# Minibinder mutations at a mixed surface of an Amnibacterium hydrolase

A surface that mixes exposed hydrophobic side chains with charged ones poses a double problem: a binder must cover the nonpolar patches without leaving buried charges unpaired. The site examined here, formed mainly by helices and loops of an alpha/beta hydrolase family protein from Amnibacterium, is such a surface.

Target sequence: MKVVQRGSNDPDAMFAVVLPGSGYPALAPVLHWPARLLAAAGWRLAVVSWTPETEGGSDPVAFVRSALQQAAGGDVPDLLVAKSLGTLAAPWAAEQDVPGVWLTPLLGEAPVLAALRTMDERSIAVGGSADRLWRSGALDGAEIEVLEVPGADHALELPDWRASLAAQAQVFERLAEHLGG

Starting 66-residue minibinder: GWTAAEKELLLASSLLVFSLRRKGKISEETFQKIHEILERTKASDYPPTPVTEEEKKILNEFLAKN

Modelled complex:
């Protein structure tokens, strides 16, 4: 896996780690635009790039945790921004009391769901109601903020790409509000 | 920074190019052409690198064909 440093060079800046999906890289919009919001707000970012099918071995949780730890470089991040496979970091984040932006989280993974249900309003989960790996209602009653995108799939896309553009722009507006932007 | 029009152009282009890639509906040559523009503009983090007029033409033609 590779790590690219982005945003502020100030070691005292707020620090985020960005964890991609299996086939959804950090340059793709659902990750890229939240990362740009943070960079514009003066955050320091460690952005992960990986090939899980060749690097991941038989234990994807251990793979994601190891990649996160390498990217953090001995620091504890102030925030995780994680997409799909990257959301396997959620139990670590809950254990460390690190908030996250959880994009299309793997709510069918019991440890992920349990972790997200322990989090508070510093964290937000975003998923599509047509995403088979999302579970509408599974975070009801929890303190974590939830944004469900009607009709969106695991890429937060609708069938029409212009409708997808409008929906994702609204997600980014909500994330800007959540992050204090 | 980018103008509102530049932000919309870049967001639309990134959404469409990665969507077509996931669906197997874009040639490698076309994907790399768009991806290089997105990478070049990303490389500046903040302040963002301006989108050149040639790049705007390429991206607008890409969007128009899809």
């Amino acid at each position: 896996m590779k790590v690219v440093q982005r945003g502020s060079n100030d070691p005292d800046a707020m620090f985020a780690v960005v964890l991609p999906g299996s086939g959804y890289p950090a340059l793709a919009p659902v990750l890229h635009w939240p990362a740009r919001l943070l960079a514009a707000a003066g955050w320091r970012l460690a952005v992960v790039s990986w090939t899980p099918e060749t690097e991941g071995g038989s234990d994807p949780v251990a793979f994601v945790r190891s990649a996160l730890q390498q990217a953090a470089g001995g620091d504890v991040p102030d925030l995780l921004v994680a997409k799909s496979l990257g959301t396997l970091a959620a139990p670590w984040a809950a254990e460390q009391d690190v908030p996250g932006v959880w994009l299309t989280p793997l709510l069918g993974e019991a440890p992920v769901l349990a972790a997200l249900r322990t989090m508070d309003e510093r964290s937000i989960a975003v998923g599509g109601s047509a995403d088979r790996l999302w579970r509408s209602g599974a975070l009801d009653g929890a303190e974590i903020e939830v944004l469900e995108v009607p009709g969106a799939d695991h890429a937060l896309e609708l069938p029409d790409w212009r409708a997808s553009l409008a929906a994702q722009a609204q997600v980014f507006e909500r994330l800007a509000e959540h992050l204090g932007g | 920074g980018w103008t509102a029009a530049e932000k919309e152009l870049l967001l639309a282009s990134s959404l469409l190019v990665f969507s077509l890639r996931r669906k197997g509906k874009i040639s490698e040559e076309t994907f790399q052409k768009i991806h290089e523009i997105l990478e070049r503009t990303k490389a500046s983090d903040y302040p963002p690198t301006p989108v050149t007029e040639e790049e705007k033409k390429i991206l607008n033609e890409f969007l128009a064909k899809n």

All structures and outcomes reflect a prediction model's assessment of the interface, and none is a laboratory measurement. Each design adds one mutation to the baseline, the best binder so far, and replaces it only if predicted to bind better.

## Binder helix 1 and the target's loops

The first design, F18I, mutates Phe18 in binder helix 1, which rests against the target's Pro25, Leu27 and Ala28. Versus the baseline, it is predicted to be a far weaker binder. No reliable bound arrangement emerges. Isoleucine is hydrophobic, but its short, branched shape probably cannot cover this loop as a flat ring does.

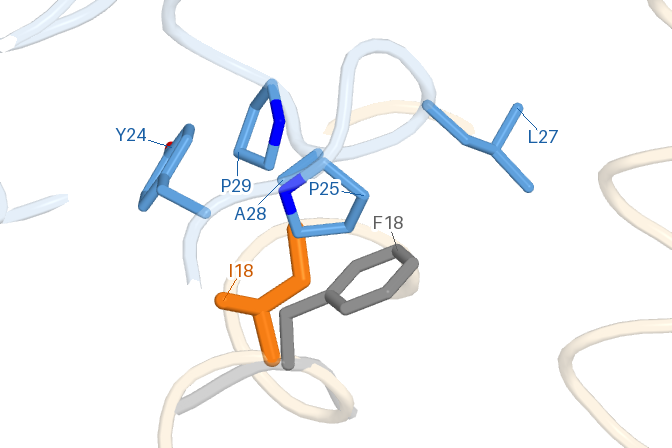
F18I laid onto the baseline pose near target Pro25, Leu27 and Ala28, with the old side chain gray, the new one orange and target residues blue. Throughout, dashed lines are the polar contacts of just the one model drawn; the text counts only contacts that most of the models share.

R22K replaces Arg22, a helix 1 residue that lies against target Tyr24 and forms a salt bridge with Glu157. The change hurts predicted binding. Lys22 loses both interactions and only grazes target Ala155. Positive charge alone therefore seems insufficient, and arginine's longer reach and planar guanidinium group may be what engages both partners.

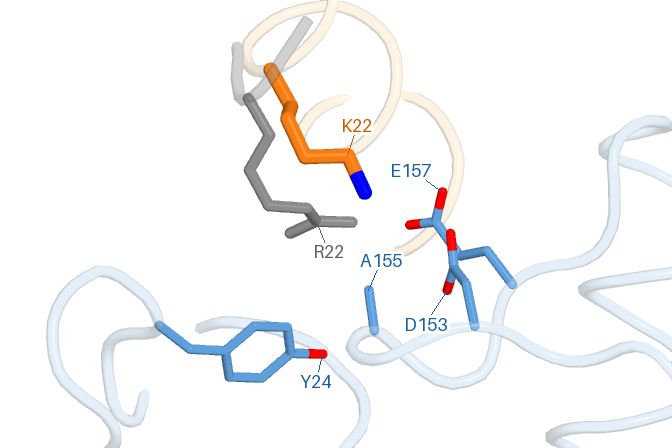
R22K with target Tyr24, Asp153, Ala155 and Glu157.

F18V puts valine in place of the ring that covers target Pro25, Leu27 and Ala28. Set against the baseline, its computed binding is greatly inferior. The model cannot place this binder with confidence. Valine shares isoleucine's branching and is smaller still, so it likely leaves the same patch uncovered.

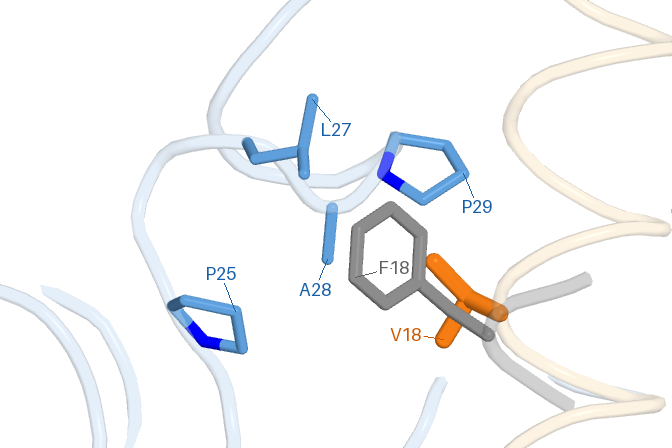
F18V with target Pro25, Leu27, Ala28 and Pro29.

R22H substitutes histidine for the arginine that engages target Tyr24 and Glu157. Relative to the baseline, predicted binding deteriorates sharply, and no dependable pose is obtained. Histidine is short and mostly uncharged at neutral pH, which would make it a poor partner for the glutamate.

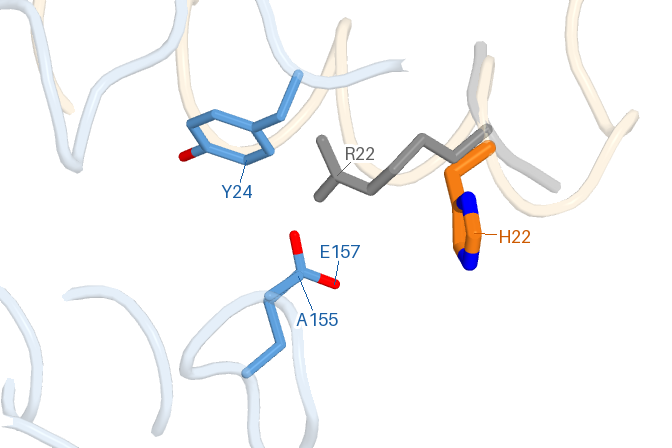
R22H with target Tyr24, Ala155 and Glu157.

## Along the face of helix 1

S14F enlarges Ser14, which makes only marginal contact with target Pro29 and Trp33. The variant is expected to be a much weaker binder than the baseline. Its placement on the target is unresolved. Although the neighbors are hydrophobic, the gap beside the serine may be too narrow for a phenyl ring.

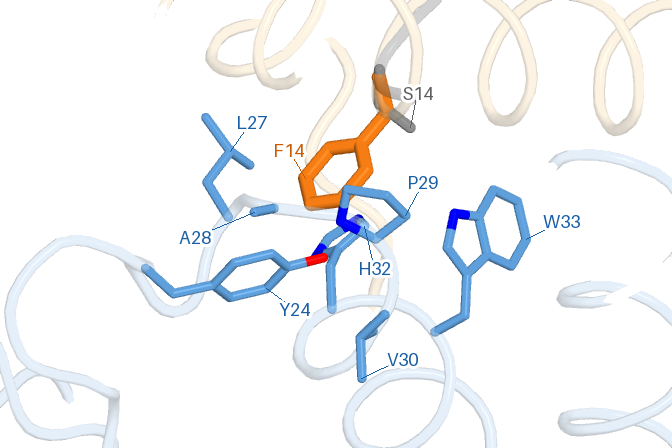
S14F laid onto the baseline pose among target residues including Pro29, His32 and Trp33.

L11G removes the side chain of Leu11, which sits against Trp33, Leu165 and Phe172 on the target's helices. The mutation hurts modelled binding. The binder adopts a different pose, in which Gly11 just brushes target His178 and Gly180. The leucine plausibly helps to locate the binder, and glycine may also loosen the helix.

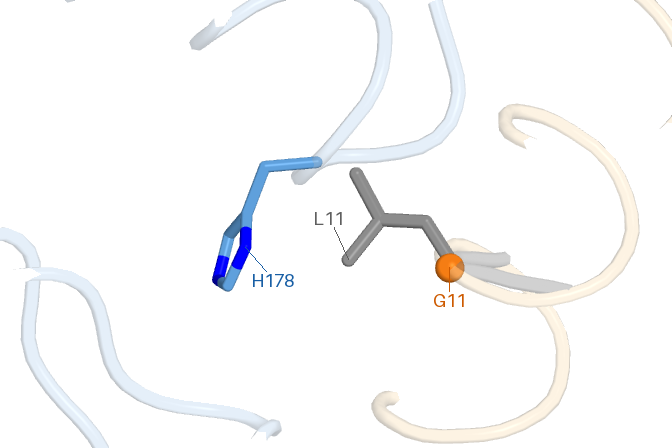
L11G near target His178, with the old binder laid onto the new pose.

L15K introduces a charge at Leu15, which lies along target Ser164, Leu165 and Gln168. Compared with the baseline, its predicted binding is markedly inferior. The model settles on no credible complex. A likely cause is the cost of burying an ammonium group where none of the leucine's partners offers a countercharge.

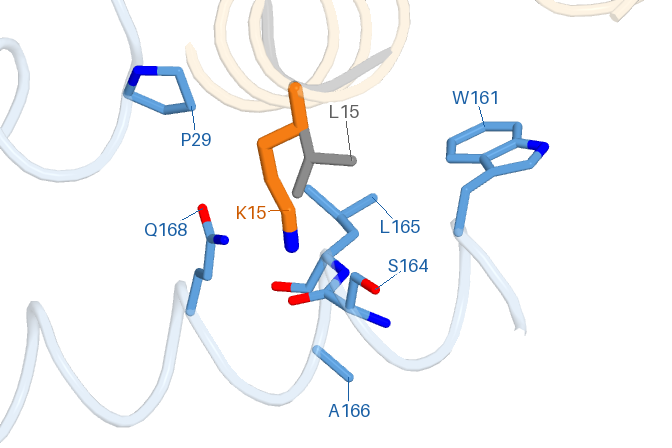
L15K laid onto the baseline pose near target Ser164, Leu165 and Gln168.

K23H alters Lys23, a helix 1 residue in light contact with target Glu157. Computed binding falls well below that of the baseline. His23 keeps the same faint contact, and binder Arg22 even gains a salt bridge with target Asp153. These contacts do not explain so large a loss.

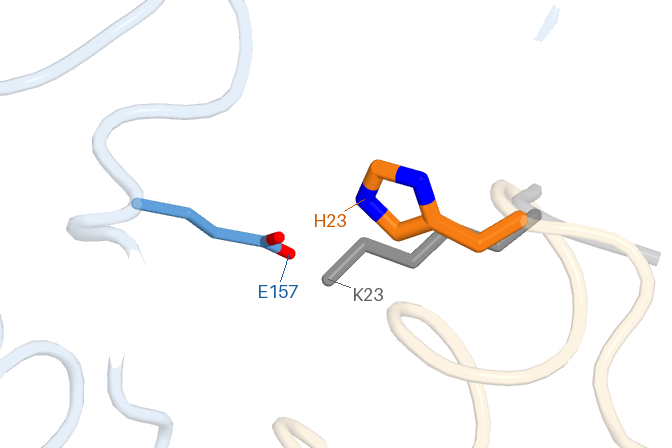
K23H with target Glu157.

L15S places a small polar residue where leucine meets target Ser164, Leu165 and Gln168. The model rates this design a far weaker binder than the baseline and gives it no trustworthy pose. Serine carries no charge, so the loss of nonpolar bulk may be damaging in itself.

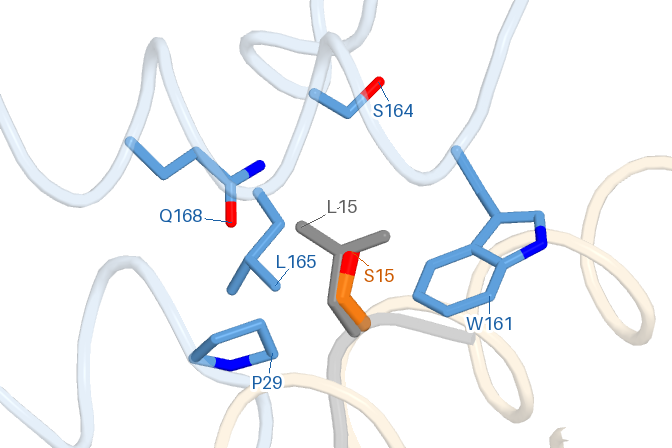
L15S with target Pro29, Trp161, Ser164, Leu165 and Gln168.

## Contacts from helices 1 and 3

F18Y adds a hydroxyl to the ring that lies on target Pro25, Leu27 and Ala28. The change is predicted to hurt binding. Tyr18 retains the same partners, and the loss is smaller than with isoleucine or valine, consistent with a preference for an aromatic ring. The contacts do not account for the penalty, though the hydroxyl may be costly to shield from water.

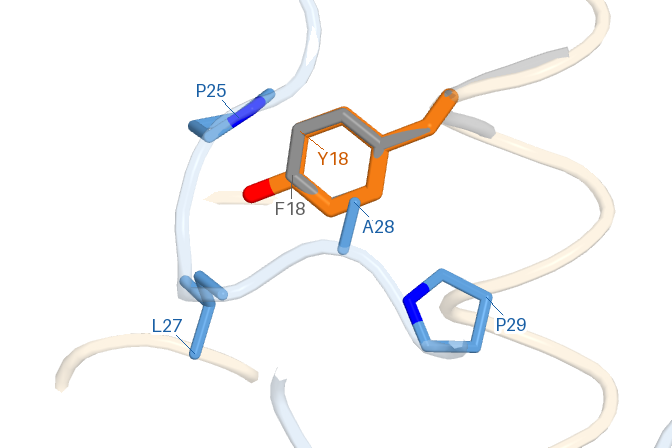
F18Y with target Pro25, Leu27, Ala28 and Pro29.

L11V shortens the leucine that touches target Trp33, Leu165 and Phe172. Against the baseline, its modelled binding proves inferior. Val11 still meets Trp33 and Leu165 but no longer reaches Phe172. Together with the glycine result, this suggests that smaller residues underfill the space.

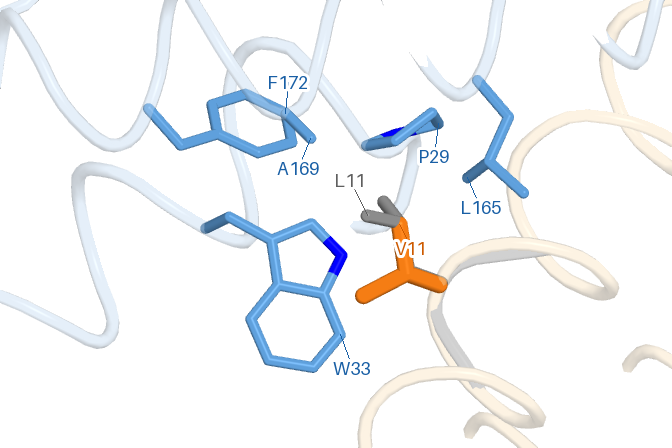
L11V with target Pro29, Trp33, Leu165, Ala169 and Phe172.

S19P replaces Ser19, which hydrogen bonds to target Glu157 from helix 1. Predicted binding deteriorates severely, and the binder has no well-defined position. Proline cannot donate that hydrogen bond, and it probably also distorts the helix between Phe18 and Arg22. This design cannot separate the two effects.

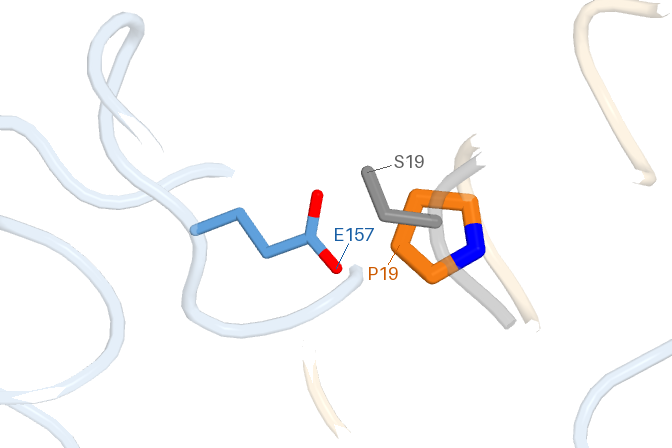
S19P laid onto the baseline pose beside target Glu157.

L63F mutates Leu63 in binder helix 3, which contacts target Trp161. Versus the baseline, the variant is computed to be a much weaker binder. No convincing complex is produced, so the cause is uncertain. The larger, more rigid ring may crowd the tryptophan or disturb the binder's own helix packing.

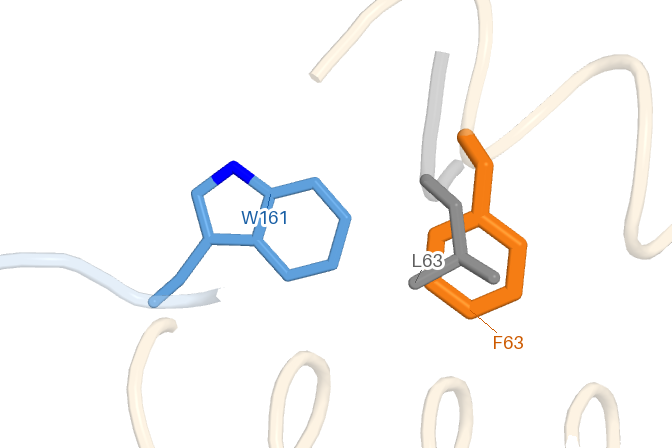
L63F with target Trp161.

F18R exchanges the phenylalanine on target Pro25, Leu27 and Ala28 for arginine. The change badly hurts predicted binding and leaves the pose undetermined. A flexible, charged side chain is presumably a poor match for this nonpolar stretch of loop.

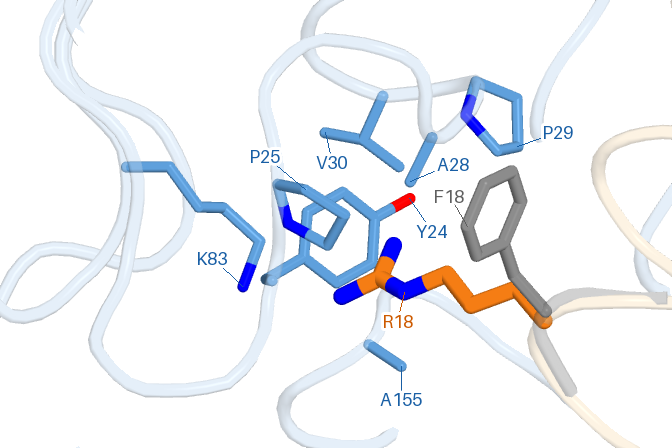
F18R laid onto the baseline pose among target residues including Tyr24, Pro25, Ala28 and Lys83.

L15A trims the leucine beside target Ser164, Leu165 and Gln168 to a methyl group. Set against the baseline, which is still the starting design, its computed binding is far inferior. Again, no reliable pose results. Alanine is nonpolar and favors helices, so this outcome, with those for lysine and serine, points to a need for both size and hydrophobicity.

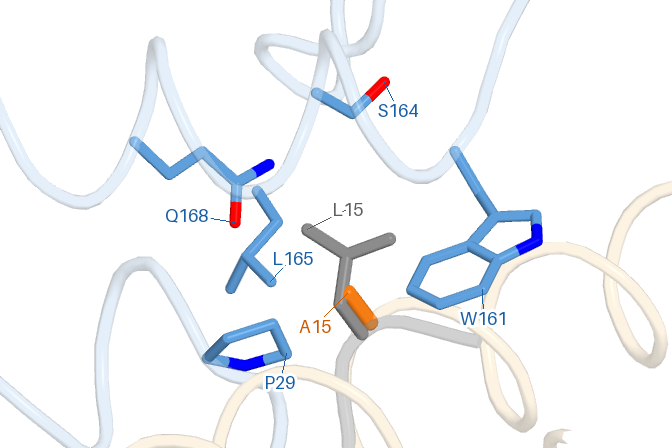
L15A with target Pro29, Trp161, Ser164, Leu165 and Gln168.

## The surface around target Trp33

L11F puts an aromatic ring in place of the leucine that contacts target Trp33, Leu165 and Phe172. Relative to the baseline, predicted binding improves, and this design becomes the new baseline. Phe11 keeps those partners and also reaches Pro29, Gln168 and Ala169. The ring appears to fill a largely hydrophobic hollow that leucine occupies only partly, and valine and glycine less still.

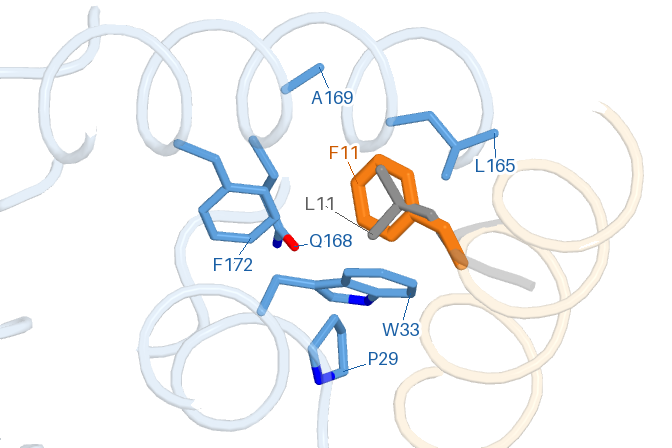
L11F with target Pro29, Trp33, Leu165, Gln168, Ala169 and Phe172.

K42L, made on the Phe11 baseline, replaces Lys42 in binder helix 2, which leans on target Leu27. The variant is predicted to be a far stronger binder, and the mutation is kept. Leu42 contacts His32 and Trp33 as well as Leu27. Elsewhere, binder Ser44 gains a backbone hydrogen bond to target Arg36, while binder Leu15 loses contact with Trp161 and binder Glu39 with Leu27. Leucine probably suits this mostly nonpolar patch better than lysine, and removing a positive charge near Arg36 may also help.

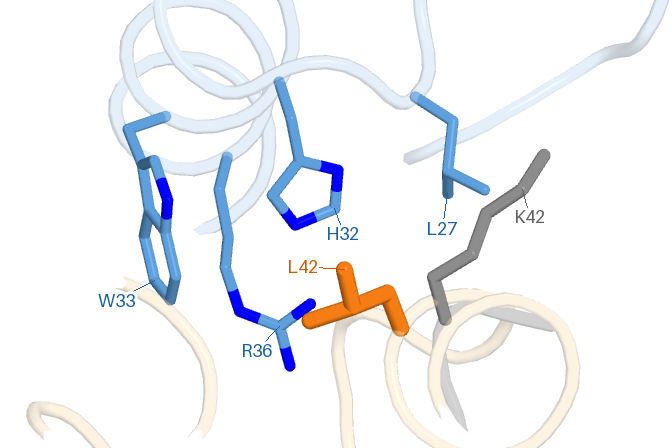
K42L with target Leu27, His32, Trp33 and Arg36.

## The resulting interface

The best design overall carries L11F and K42L. Its predicted binding is far better than that of the starting design, and its interface is modelled with confidence.

Final sequence: GWTAAEKELLFASSLLVFSLRRKGKISEETFQKIHEILERTLASDYPPTPVTEEEKKILNEFLAKN

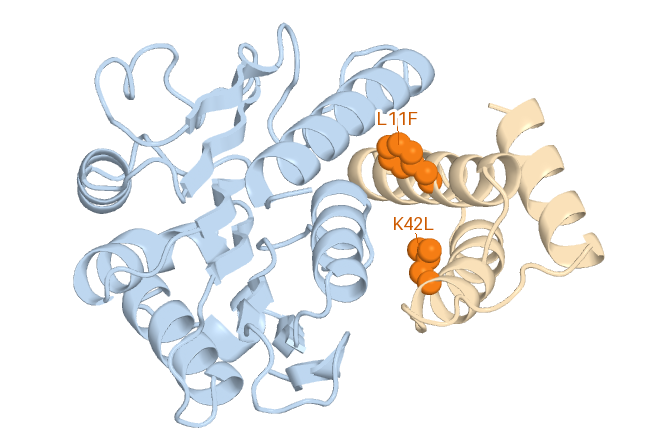
The final complex, with the target pale blue, the binder pale orange and the side chains that differ from the start as orange spheres.

For this target, the predictions favor well-fitted hydrophobic side chains at binder positions 11, 15, 18 and 42. Phenylalanine is preferred at 11, between target Trp33, Leu165 and Phe172, and at 18, over Pro25, Leu27 and Ala28. Leucine is preferred at 15, against Leu165, and at 42, against Leu27, His32 and Trp33.

On the polar side, the predictions favor Arg22 paired with target Tyr24 and Glu157, Ser19 hydrogen bonded to Glu157, and lysine over histidine at 23. In the final model, binder Trp2 also lies on target Trp33 and Arg36, Leu16 and Leu63 lie on Trp161, and Asp45 forms salt bridges with Arg6 and Arg36. Of these binder residues, only Leu63 is tested by mutation.

The predictions disfavor smaller residues at 11, 15 or 18, positive charge at 15 or 18, and proline at 19. Even the conservative F18Y and R22K reduce computed binding. Added bulk appears useful only where there is room for it, since phenylalanine is favored at 11 but strongly disfavored at 14 and 63.